The target was the crossover junction endodeoxyribonuclease RuvC from Acinetobacter baumannii.

Target sequence: MPLIIGIDPGSRLTGYGIIEKDGSKLRFVDAGTIRTETQEMPERLKRIFAGVERIVKFHGPTEAAVEQVFMAQNPDSALKLGQARGAAIAALVNLDLQVAEYTARQIKQSVVGYGAADKEQVQMMVMRLLNLTIKPQADAADALAAAICHAHASGSMSKLTVLNALGGMARGRSRSSSRRR

Starting minibinder: SEREVISKDFERNGKKYRLVIWQMPADPNLFAVVLYDENGDEVFIGINPSEEMAIAFFKFMLQ

Co-folded model of the target and the binder:
């Protein structure tokens, strides 16, 4: 069964969440934070990269999900977030994971059922979908939400894409999927 | 009142660390693997759904 890692990048806290997709069920595997404590950005990036790398090497996820960043009004914060995100994605790609990106709206729609959900609604639904008895730390919860979104999207899109392609032609046209999971 | 399951001091790249597994007070089936730096600051936290998984991750982190 595929393991999916979700990442919520940040220059101070980077959240991660790992779930297993077992048919229509999702199972909690691990979630937490890489907490950087350096005075300089280069050391934060090193720790983010190394932390993501160790998590991936231990658990062996094959797919990754990251939230798409939106342009922030604060240029310094946007640059630091971009650097942290780059370090996290580089670690995933260095270990040959395919990285899917999702907007906040896509994640909310997938997890809660509508794109205008607030953060608390997303966190509560993450707990429900993964049968968690405690509320994860906020960045870890956001990372789990991205992973859940990917689990929902990859299953549906893969089946539809394959079925569309198998309509007697192998030329990249959309067709219903016949791939079994 | 979290309970310490196991801990280990180690050194990496000239810096001292302490790795600890805590059993979570709110749910005794959840275990936190926490890495502390030499100042006592938490630099990594991972929540695992079993003691066995937490211990396996703990051992892996020490490699």
């Amino acid at each position: 069964m595929p393991l999916i890692i979700g990442i919520d990048p940040g220059s101070r806290l980077t959240g991660y969440g790992i779930i297993e997709k077992d048919g229509s069920k999702l199972r909690f595997v691990d979630a937490g934070t890489i907490r950087t404590e350096t005075q300089e950005m280069p050391e934060r990036l090193k720790r983010i990269f190394a932390g993501v790398e160790r998590i991936v090497k231990f658990h062996g996820p094959t797919e990754a999900a990251v939230e798409q960043v939106f342009m922030a009004q604060n240029p310094d914060s946007a640059l630091k977030l971009g650097q942290a995100r780059g370090a996290a994605i580089a670690a995933l790609v260095n270990l040959d994971l395919q990285v899917a990106e999702y907007t906040a709206r896509q994640i909310k729609q997938s997890v809660v059922g509508y794109g205008a959900a607030d953060k608390e609604q997303v966190q509560m639904m993450v707990m429900r979908l993964l049968n968690l008895t405690i509320k994860p730390q906020a960045d870890a919860a956001d990372a789990l939400a991205a992973a859940i979104c990917h689990a929902h999207a990859s299953g549906s899109m893969s089946k539809l894409t394959v079925l569309n392609a198998l309509g007697g032609m192998a030329r990249g046209r959309s067709r219903s999927s016949s791939r079994r999971r | 009142s979290e309970r310490e399951v196991i801990s280990k001091d180690f050194e990496r790249n000239g810096k001292k660390y302490r790795l600890v597994i805590w059993q979570m007070p709110a749910d005794p089936n959840l275990f936190a693997v926490v890495l502390y730096d030499e100042n006592g600051d938490e630099v990594f936290i991972g929540i695992n759904p079993s003691e066995e998984m937490a211990i396996a991750f703990f051992k892996f982190m020490l490699q």

All structures and binding outcomes here were computed predictions, not measurements.

## Round 1

L30Y+F44Y+Q63W was applied to the starting design, the first reference. Binder Leu30 had rested on target Ile134, Phe44 on target Tyr16, Ile34 and Ile55, and Gln63 had grazed target Arg54. The substitutions left the predicted interaction about the same and were set aside. Tyr30 added target Phe28, Tyr44 hydrogen-bonded to target Tyr16, and Trp63 found no steady partner. Losses elsewhere, including a salt bridge to target Glu43, may have offset the gains.

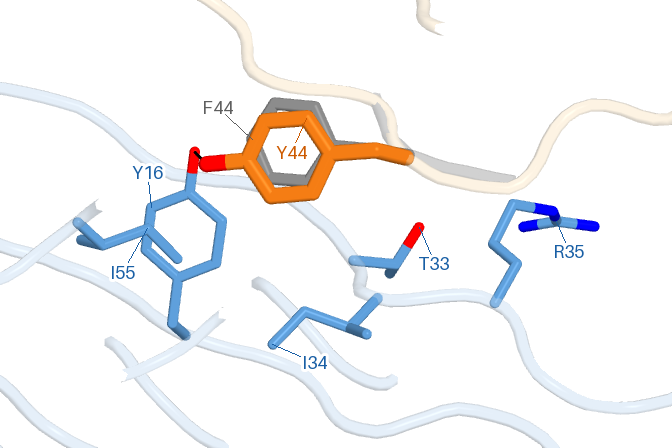
F44Y, with the old side chain gray, the new one orange, and target residues including Tyr16, Ile34 and Ile55 blue. In every panel, a dashed line is a polar contact in that particular model; a bond that most other predictions lack is treated as absent in the text.

## Round 2

V43T altered a binder strand residue whose backbone hydrogen-bonded to that of target Arg35. The modeled complex suggested looser binding, so the reference stood. Thr43 kept the backbone bond and met target Arg47, but binder Lys15 lost its salt bridge to target Glu43. A hydroxyl may have suited this position less than a methyl group.

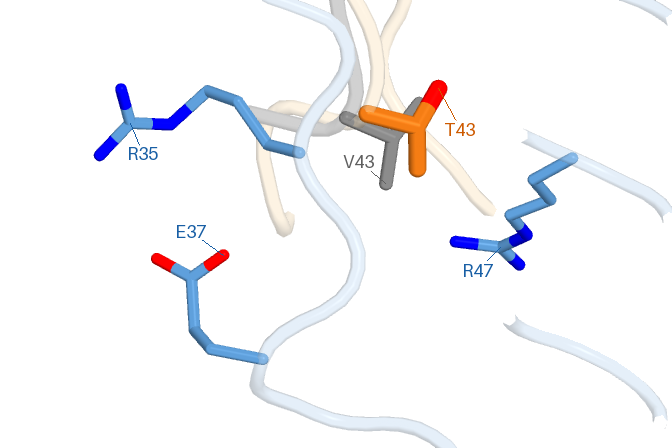
V43T beside target Arg35, Glu37 and Arg47.

## Round 3

D41N+I45E changed binder Asp41, which had no steady target contact, and Ile45, which paired with the backbone of target Thr33 and leaned on target Arg35. The variant was predicted to bind tighter and became the reference. Glu45 preserved the pairing, Asn41 brushed target Thr38, and binder Glu42 settled against target Arg35. Acidic groups plausibly suited that arginine's surroundings, although neither substitution was tested alone.

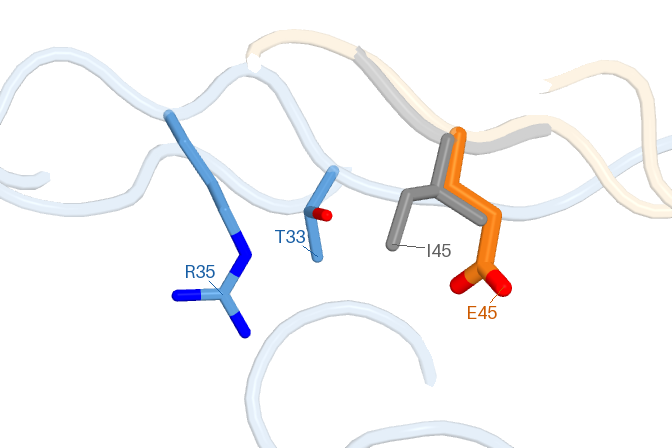
I45E beside target Thr33 and Arg35.

## Round 4

Y17Q+P49M replaced binder Tyr17, which skimmed target Arg47, and the loop residue Pro49, which lay against target Phe28 and Val29. Binding was expected to weaken greatly, and the pair was dropped. Gln17 had no stable contact, while Met49 only grazed target Asp30. Losing proline's rigidity and nonpolar contacts may have mattered, as may removing an aromatic ring from the binder's sheet.

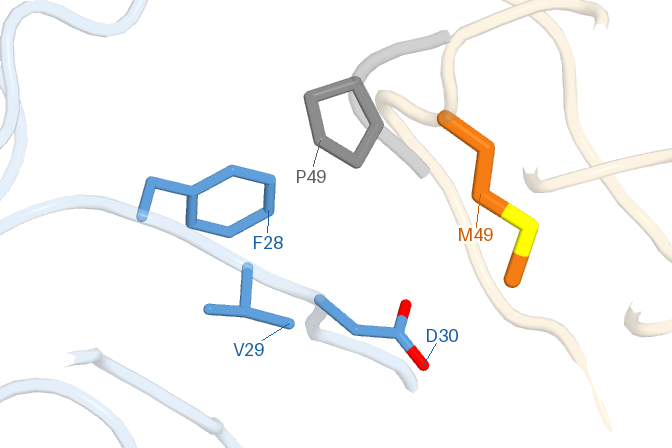
P49M beside target Phe28, Val29 and Asp30.

## Round 5

I47V shortened a binder strand residue that touched target Phe28 and hydrogen-bonded through its backbone to target Asp30 and Ala31. Predicted affinity was preserved, and the reference stayed. Val47 lost the Phe28 contact but kept both bonds, suggesting that the backbone mattered more here than the side chain.

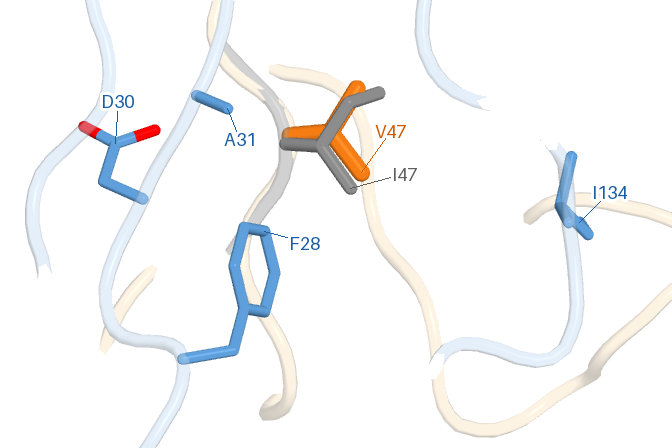
I47V among target Phe28, Asp30, Ala31 and Ile134.

## Round 6

V43I+N48I+P49I changed binder Val43, paired with target Arg35; Asn48, hydrogen-bonded to target Asp30; and Pro49, seated on target Phe28 and Val29. In the model, the variant seemed to bind slightly less strongly and was not kept. Ile43 added target Arg47, Ile48 lay against Asp30, and Ile49 kept proline's partners while adding a backbone bond to Val29. Binder Ile47, however, lost its hold on target Phe28 and Asp30, perhaps outweighing those additions.

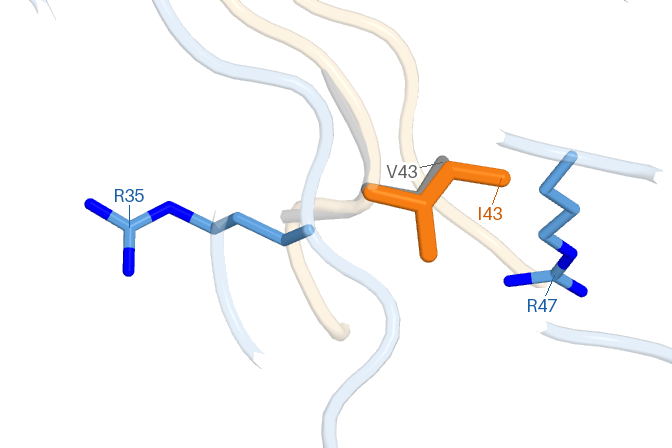
V43I beside target Arg35 and Arg47.

## Round 7

V43I+I47V combined substitutions at binder Val43, paired with target Arg35, and Ile47, which met target Phe28, Asp30 and Ala31. The computed interaction was essentially unaffected, so the reference remained. Ile43 reached target Arg47 and Val47 gave up Phe28, with the backbone bonds intact. This hinted that the small loss in round 6 arose at positions 48 or 49.

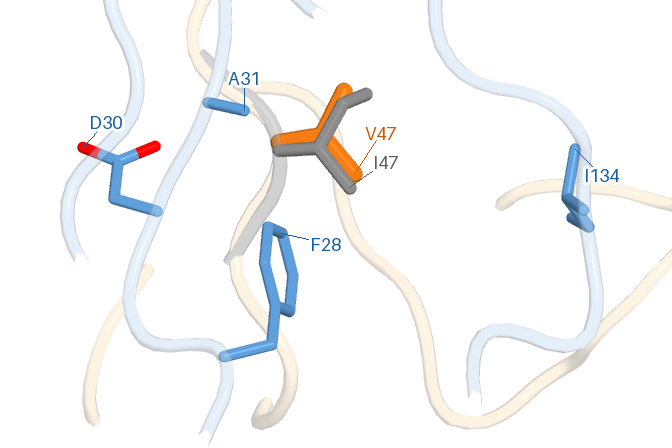
I47V near target Phe28, Asp30 and Ala31.

## Round 8

V43L+A56R+F57L altered binder Val43, opposite target Arg35, and the helix residues Ala56 and Phe57, both against target Phe58. The modeled complex suggested tighter binding, and this variant became the reference. Leu43 retained the backbone bond, while Arg56 and Leu57 were joined on Phe58 by binder Met53. Binder Asn41 also settled onto target Thr38, and binder Arg12 no longer lay near the like charge of target Arg54. A better fit around Phe58 or reduced repulsion could have helped, but no single substitution could be credited.

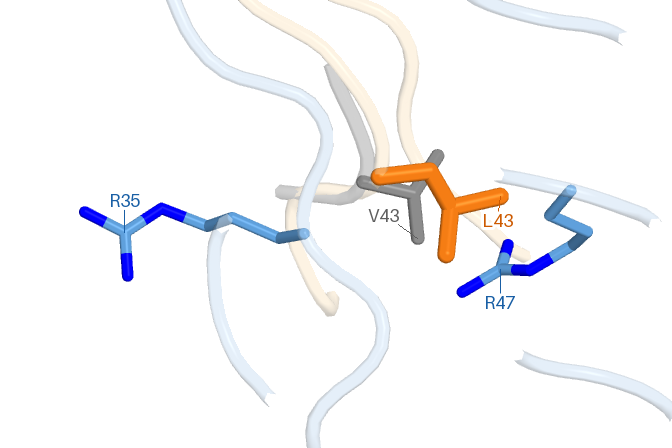
V43L beside target Arg35 and Arg47.

## Round 9

N48V replaced a binder strand residue that now made only glancing contact with target Val29, Asp30 and His59. Against the reference, the variant was predicted to bind tighter, and it was carried forward. Val48 rested on Asp30, and binder Ile47 gained contact with target Ile134. Valine's branched side chain favors extended strands, so it may have steadied this end of the pairing.

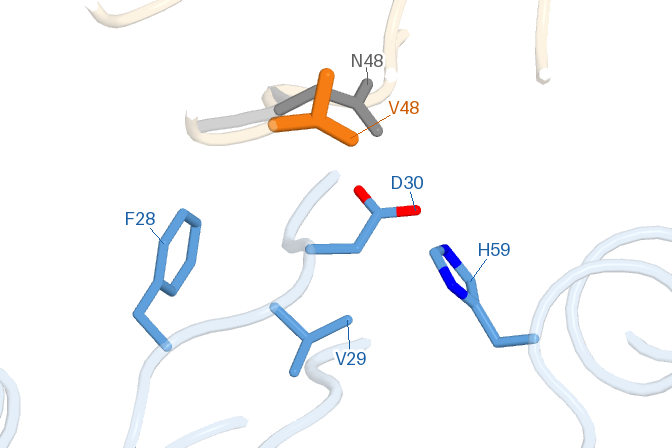
N48V among target Phe28, Val29, Asp30 and His59.

## Round 10

L30P+N41D+L43I changed binder residues that met target Ile134, Thr38 and Arg35, respectively. Binding was expected to persist about unchanged, and the reference was retained. Pro30 still touched Ile134, Asp41 only skimmed Thr38, and Ile43 added target Arg47. The hydrogen bond to target Thr133 passed from binder Asp27 to the backbone of binder Pro28, suggesting an adaptable loop.

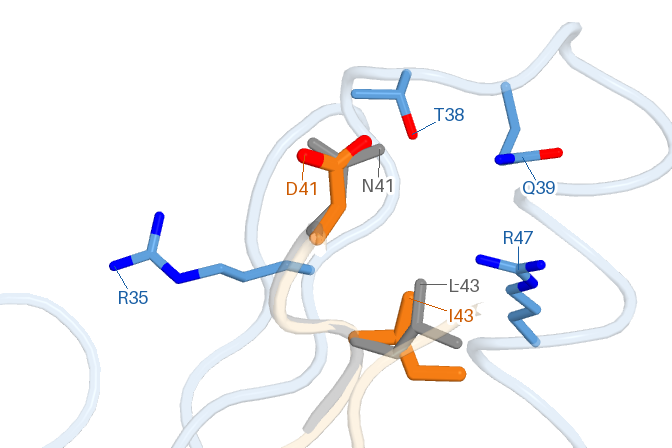
L43I and N41D near target Arg35, Thr38, Gln39 and Arg47.

## Round 11

L43I was made alone, at the binder residue paired with the backbone of target Arg35. Computed affinity held steady, and leucine stayed. Ile43 kept the pairing and touched target Arg47, while binder Asn41 and Ile47 lost contact with target Thr38 and Ile134, respectively. The two nonpolar isomers appeared interchangeable here.

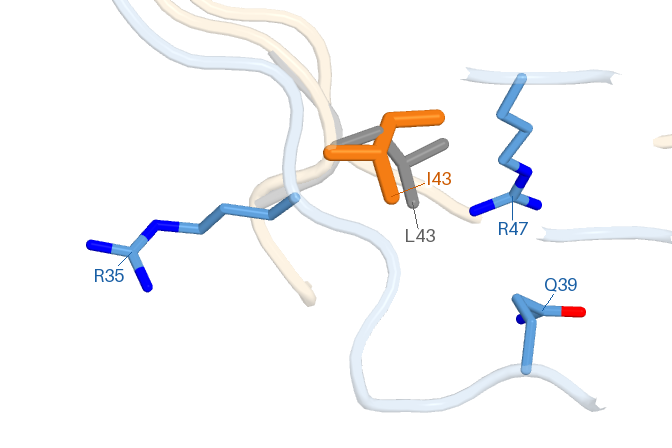
L43I beside target Arg35, Gln39 and Arg47.

## Round 12

I47S+R56A+L57F changed binder Ile47, whose side chain met target Ile134, and restored the starting residues at two helix positions facing target Phe58. In the prediction, the variant seemed to bind about as strongly as the reference and was not adopted. Ser47 lost Ile134 but kept its backbone bonds. Ala56 and Phe57 both touched Phe58, with Phe57 also reaching target Arg54. The helix substitutions of round 8 therefore looked dispensable, at least alongside Ser47.

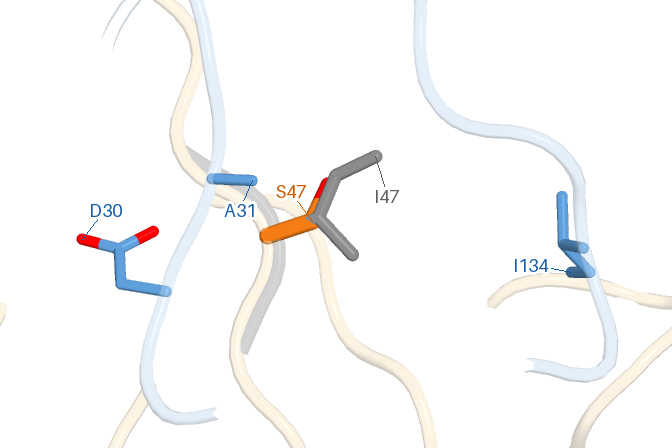
I47S near target Asp30, Ala31 and Ile134.

## Round 13

I47Y put an aromatic ring where binder Ile47 had touched target Ile134. It left the predicted interaction much as it was, and the reference stood. Tyr47 lost that contact but maintained the backbone bonds to target Asp30 and Ala31. Tolerance of such different side chains again implied a position that worked mainly through its backbone.

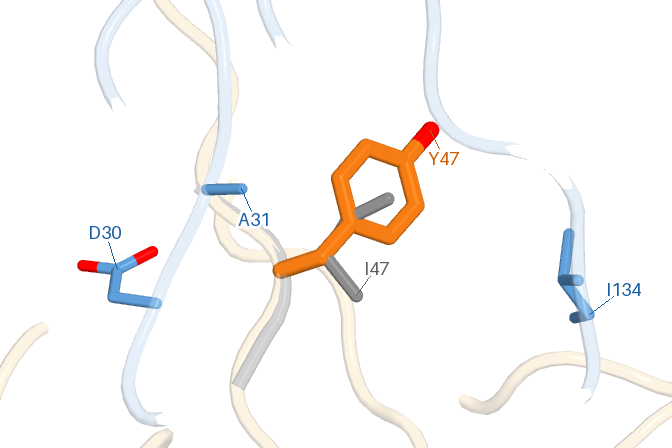
I47Y near target Asp30, Ala31 and Ile134.

## Round 14

I47S+V48N+P49I changed consecutive binder residues that lay against target Ile134, Asp30 and Phe28, respectively. The modeled complex pointed to looser binding, and the variant was discarded. Ser47 bonded to target Ala31 but no longer to Asp30, while Asn48 moved onto Phe28 and Ile49 onto Asp30. This exchange of partners suggested a rearranged strand end. Losing Val48 was a plausible contributor, given round 9.

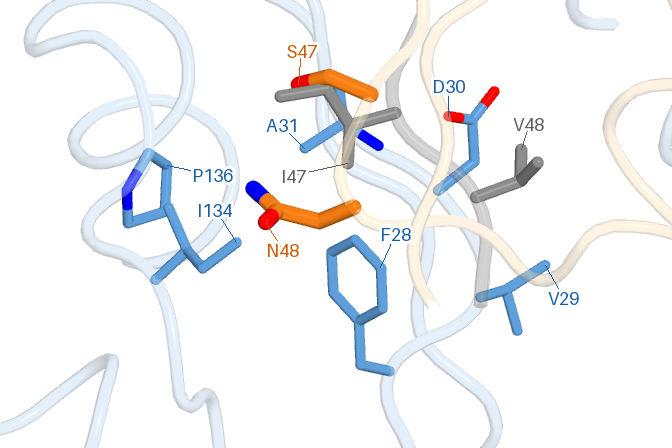
I47S and V48N near target Phe28, Asp30, Ala31 and Ile134.

## Round 15

N41D+G46S+P49I replaced binder Asn41, on target Thr38; Gly46, lightly touching target Tyr16, Asp30, Ala31 and Gly32; and Pro49, on target Phe28. Variant and reference were predicted to bind alike, so nothing was carried forward. Asp41 only brushed Thr38, Ser46 hydrogen-bonded to Tyr16 and Asp30, and Ile49 kept Phe28. Serine apparently fitted, though its bonds may have been offset by binder Ile47 losing target Asp30 and Ile134.

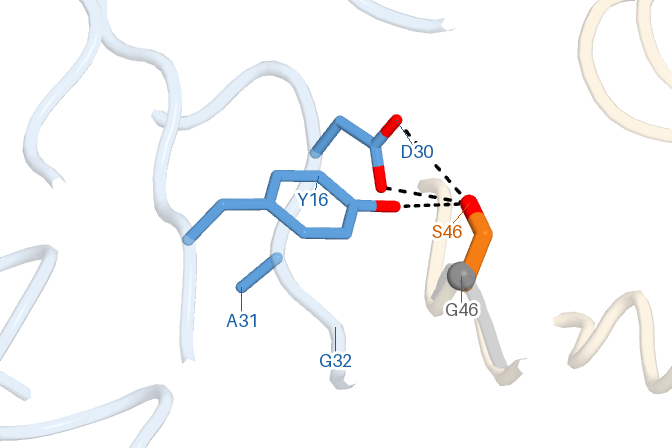
G46S among target Tyr16, Asp30, Ala31 and Gly32.

## Round 16

F44Y+L57Y placed tyrosines at binder Phe44, which contacted target Tyr16 and Ile55, and Leu57, which contacted target Phe58. Binding was expected to remain about the same, and the reference was kept. Both tyrosines preserved those contacts and reached target Arg54, with Tyr44 hydrogen-bonding to target Tyr16 and Tyr57 to Arg54. The new bonds may merely have repaid the cost of removing the hydroxyls from water.

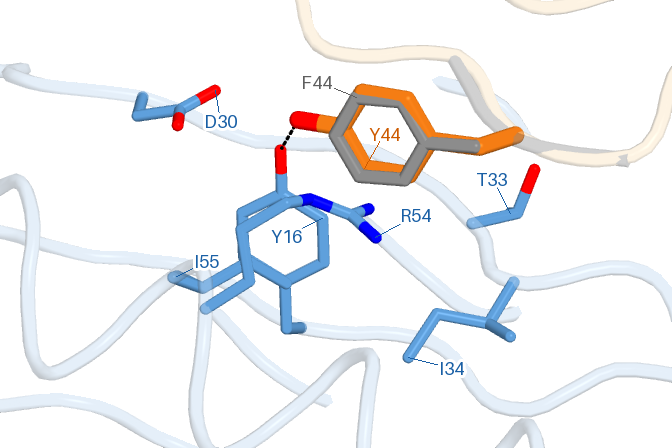
F44Y near target Tyr16, Ile34, Arg54 and Ile55.

## Round 17

G46L+L57F enlarged binder Gly46, close to target Tyr16 and the stretch from Asp30 to Gly32, and Leu57, on target Phe58. Predicted affinity fell sharply, and the variant was rejected. The binder could not be placed reliably, so no new contacts could be read. Because Phe57 had been tolerated earlier, the likelier cause was Leu46 crowding the paired strands.

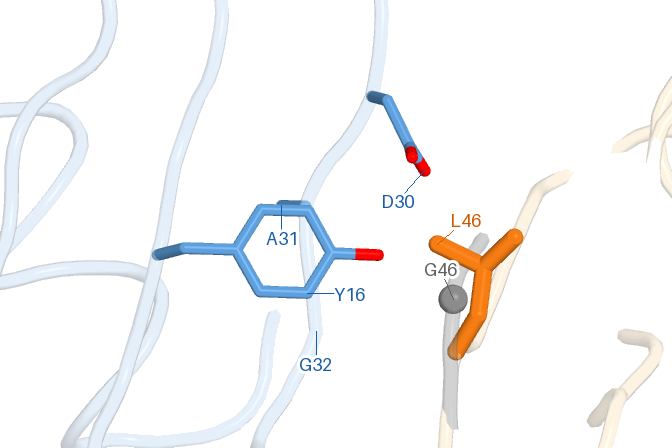
G46L with target Tyr16, Asp30, Ala31 and Gly32.

## Round 18

E45Q+M53H+L57T changed binder Glu45, paired with target Thr33, along with Met53 and Leu57, both against target Phe58. The variant was predicted to bind far less strongly than the reference and was dropped. Its bound arrangement was too uncertain to interpret. More polar helix residues may have covered Phe58 poorly, and removing the charge near target Arg35 may have added to the loss.

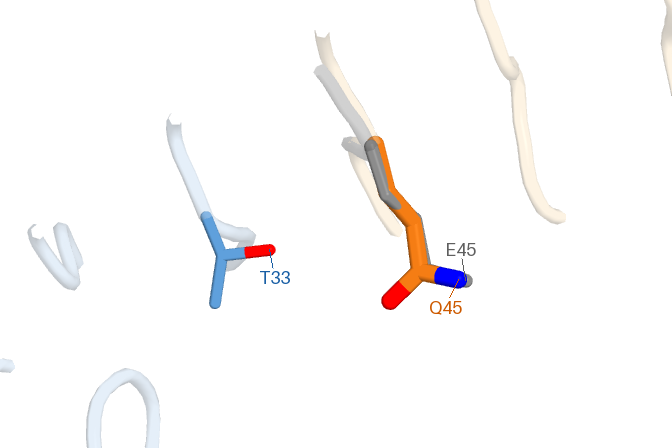
E45Q with target Thr33.

## The resulting design

The best design was the round 9 variant, D41N+V43L+I45E+N48V+A56R+F57L relative to the start. It was predicted to bind far better than the starting design, in a confidently modeled complex.

Final sequence: SEREVISKDFERNGKKYRLVIWQMPADPNLFAVVLYDENGNELFEGIVPSEEMAIRLFKFMLQ

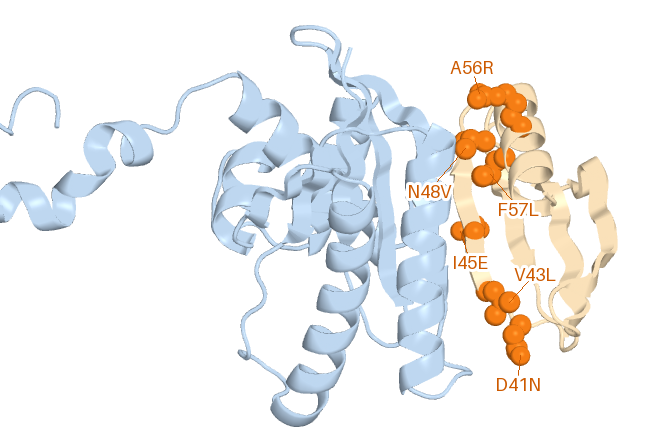
The final complex, with the target pale blue, the binder pale orange and side chains that differ from the start as orange spheres.

The predictions favored a binder strand that extended the target's sheet, with positions 43, 45 and 47 bonding to the backbones of target Arg35, Thr33 and Ala31. Along it, they favored leucine or isoleucine at 43, an aromatic ring at 44 against target Tyr16 and Ile55, a small residue at 46, and valine over asparagine at 48. Glutamate at 45 was supported only in combination, while position 47 accepted varied side chains.

Around this strand, binder Pro49 met target Phe28, Leu30 met target Ile134, and the helix covered target Phe58 with Met53, Phe60 and a leucine or aromatic residue at 57. Position 56 took arginine or alanine. The predictions argued against threonine at 43 and, less certainly because other substitutions accompanied them, against bulk at 46, histidine at 53 with threonine at 57, and glutamine at 17 with methionine at 49. Variants with extra side-chain hydrogen bonds at 44, 46 or 57 showed no predicted gain, so preserving the strand pairing and the nonpolar contacts beside it appeared to matter more.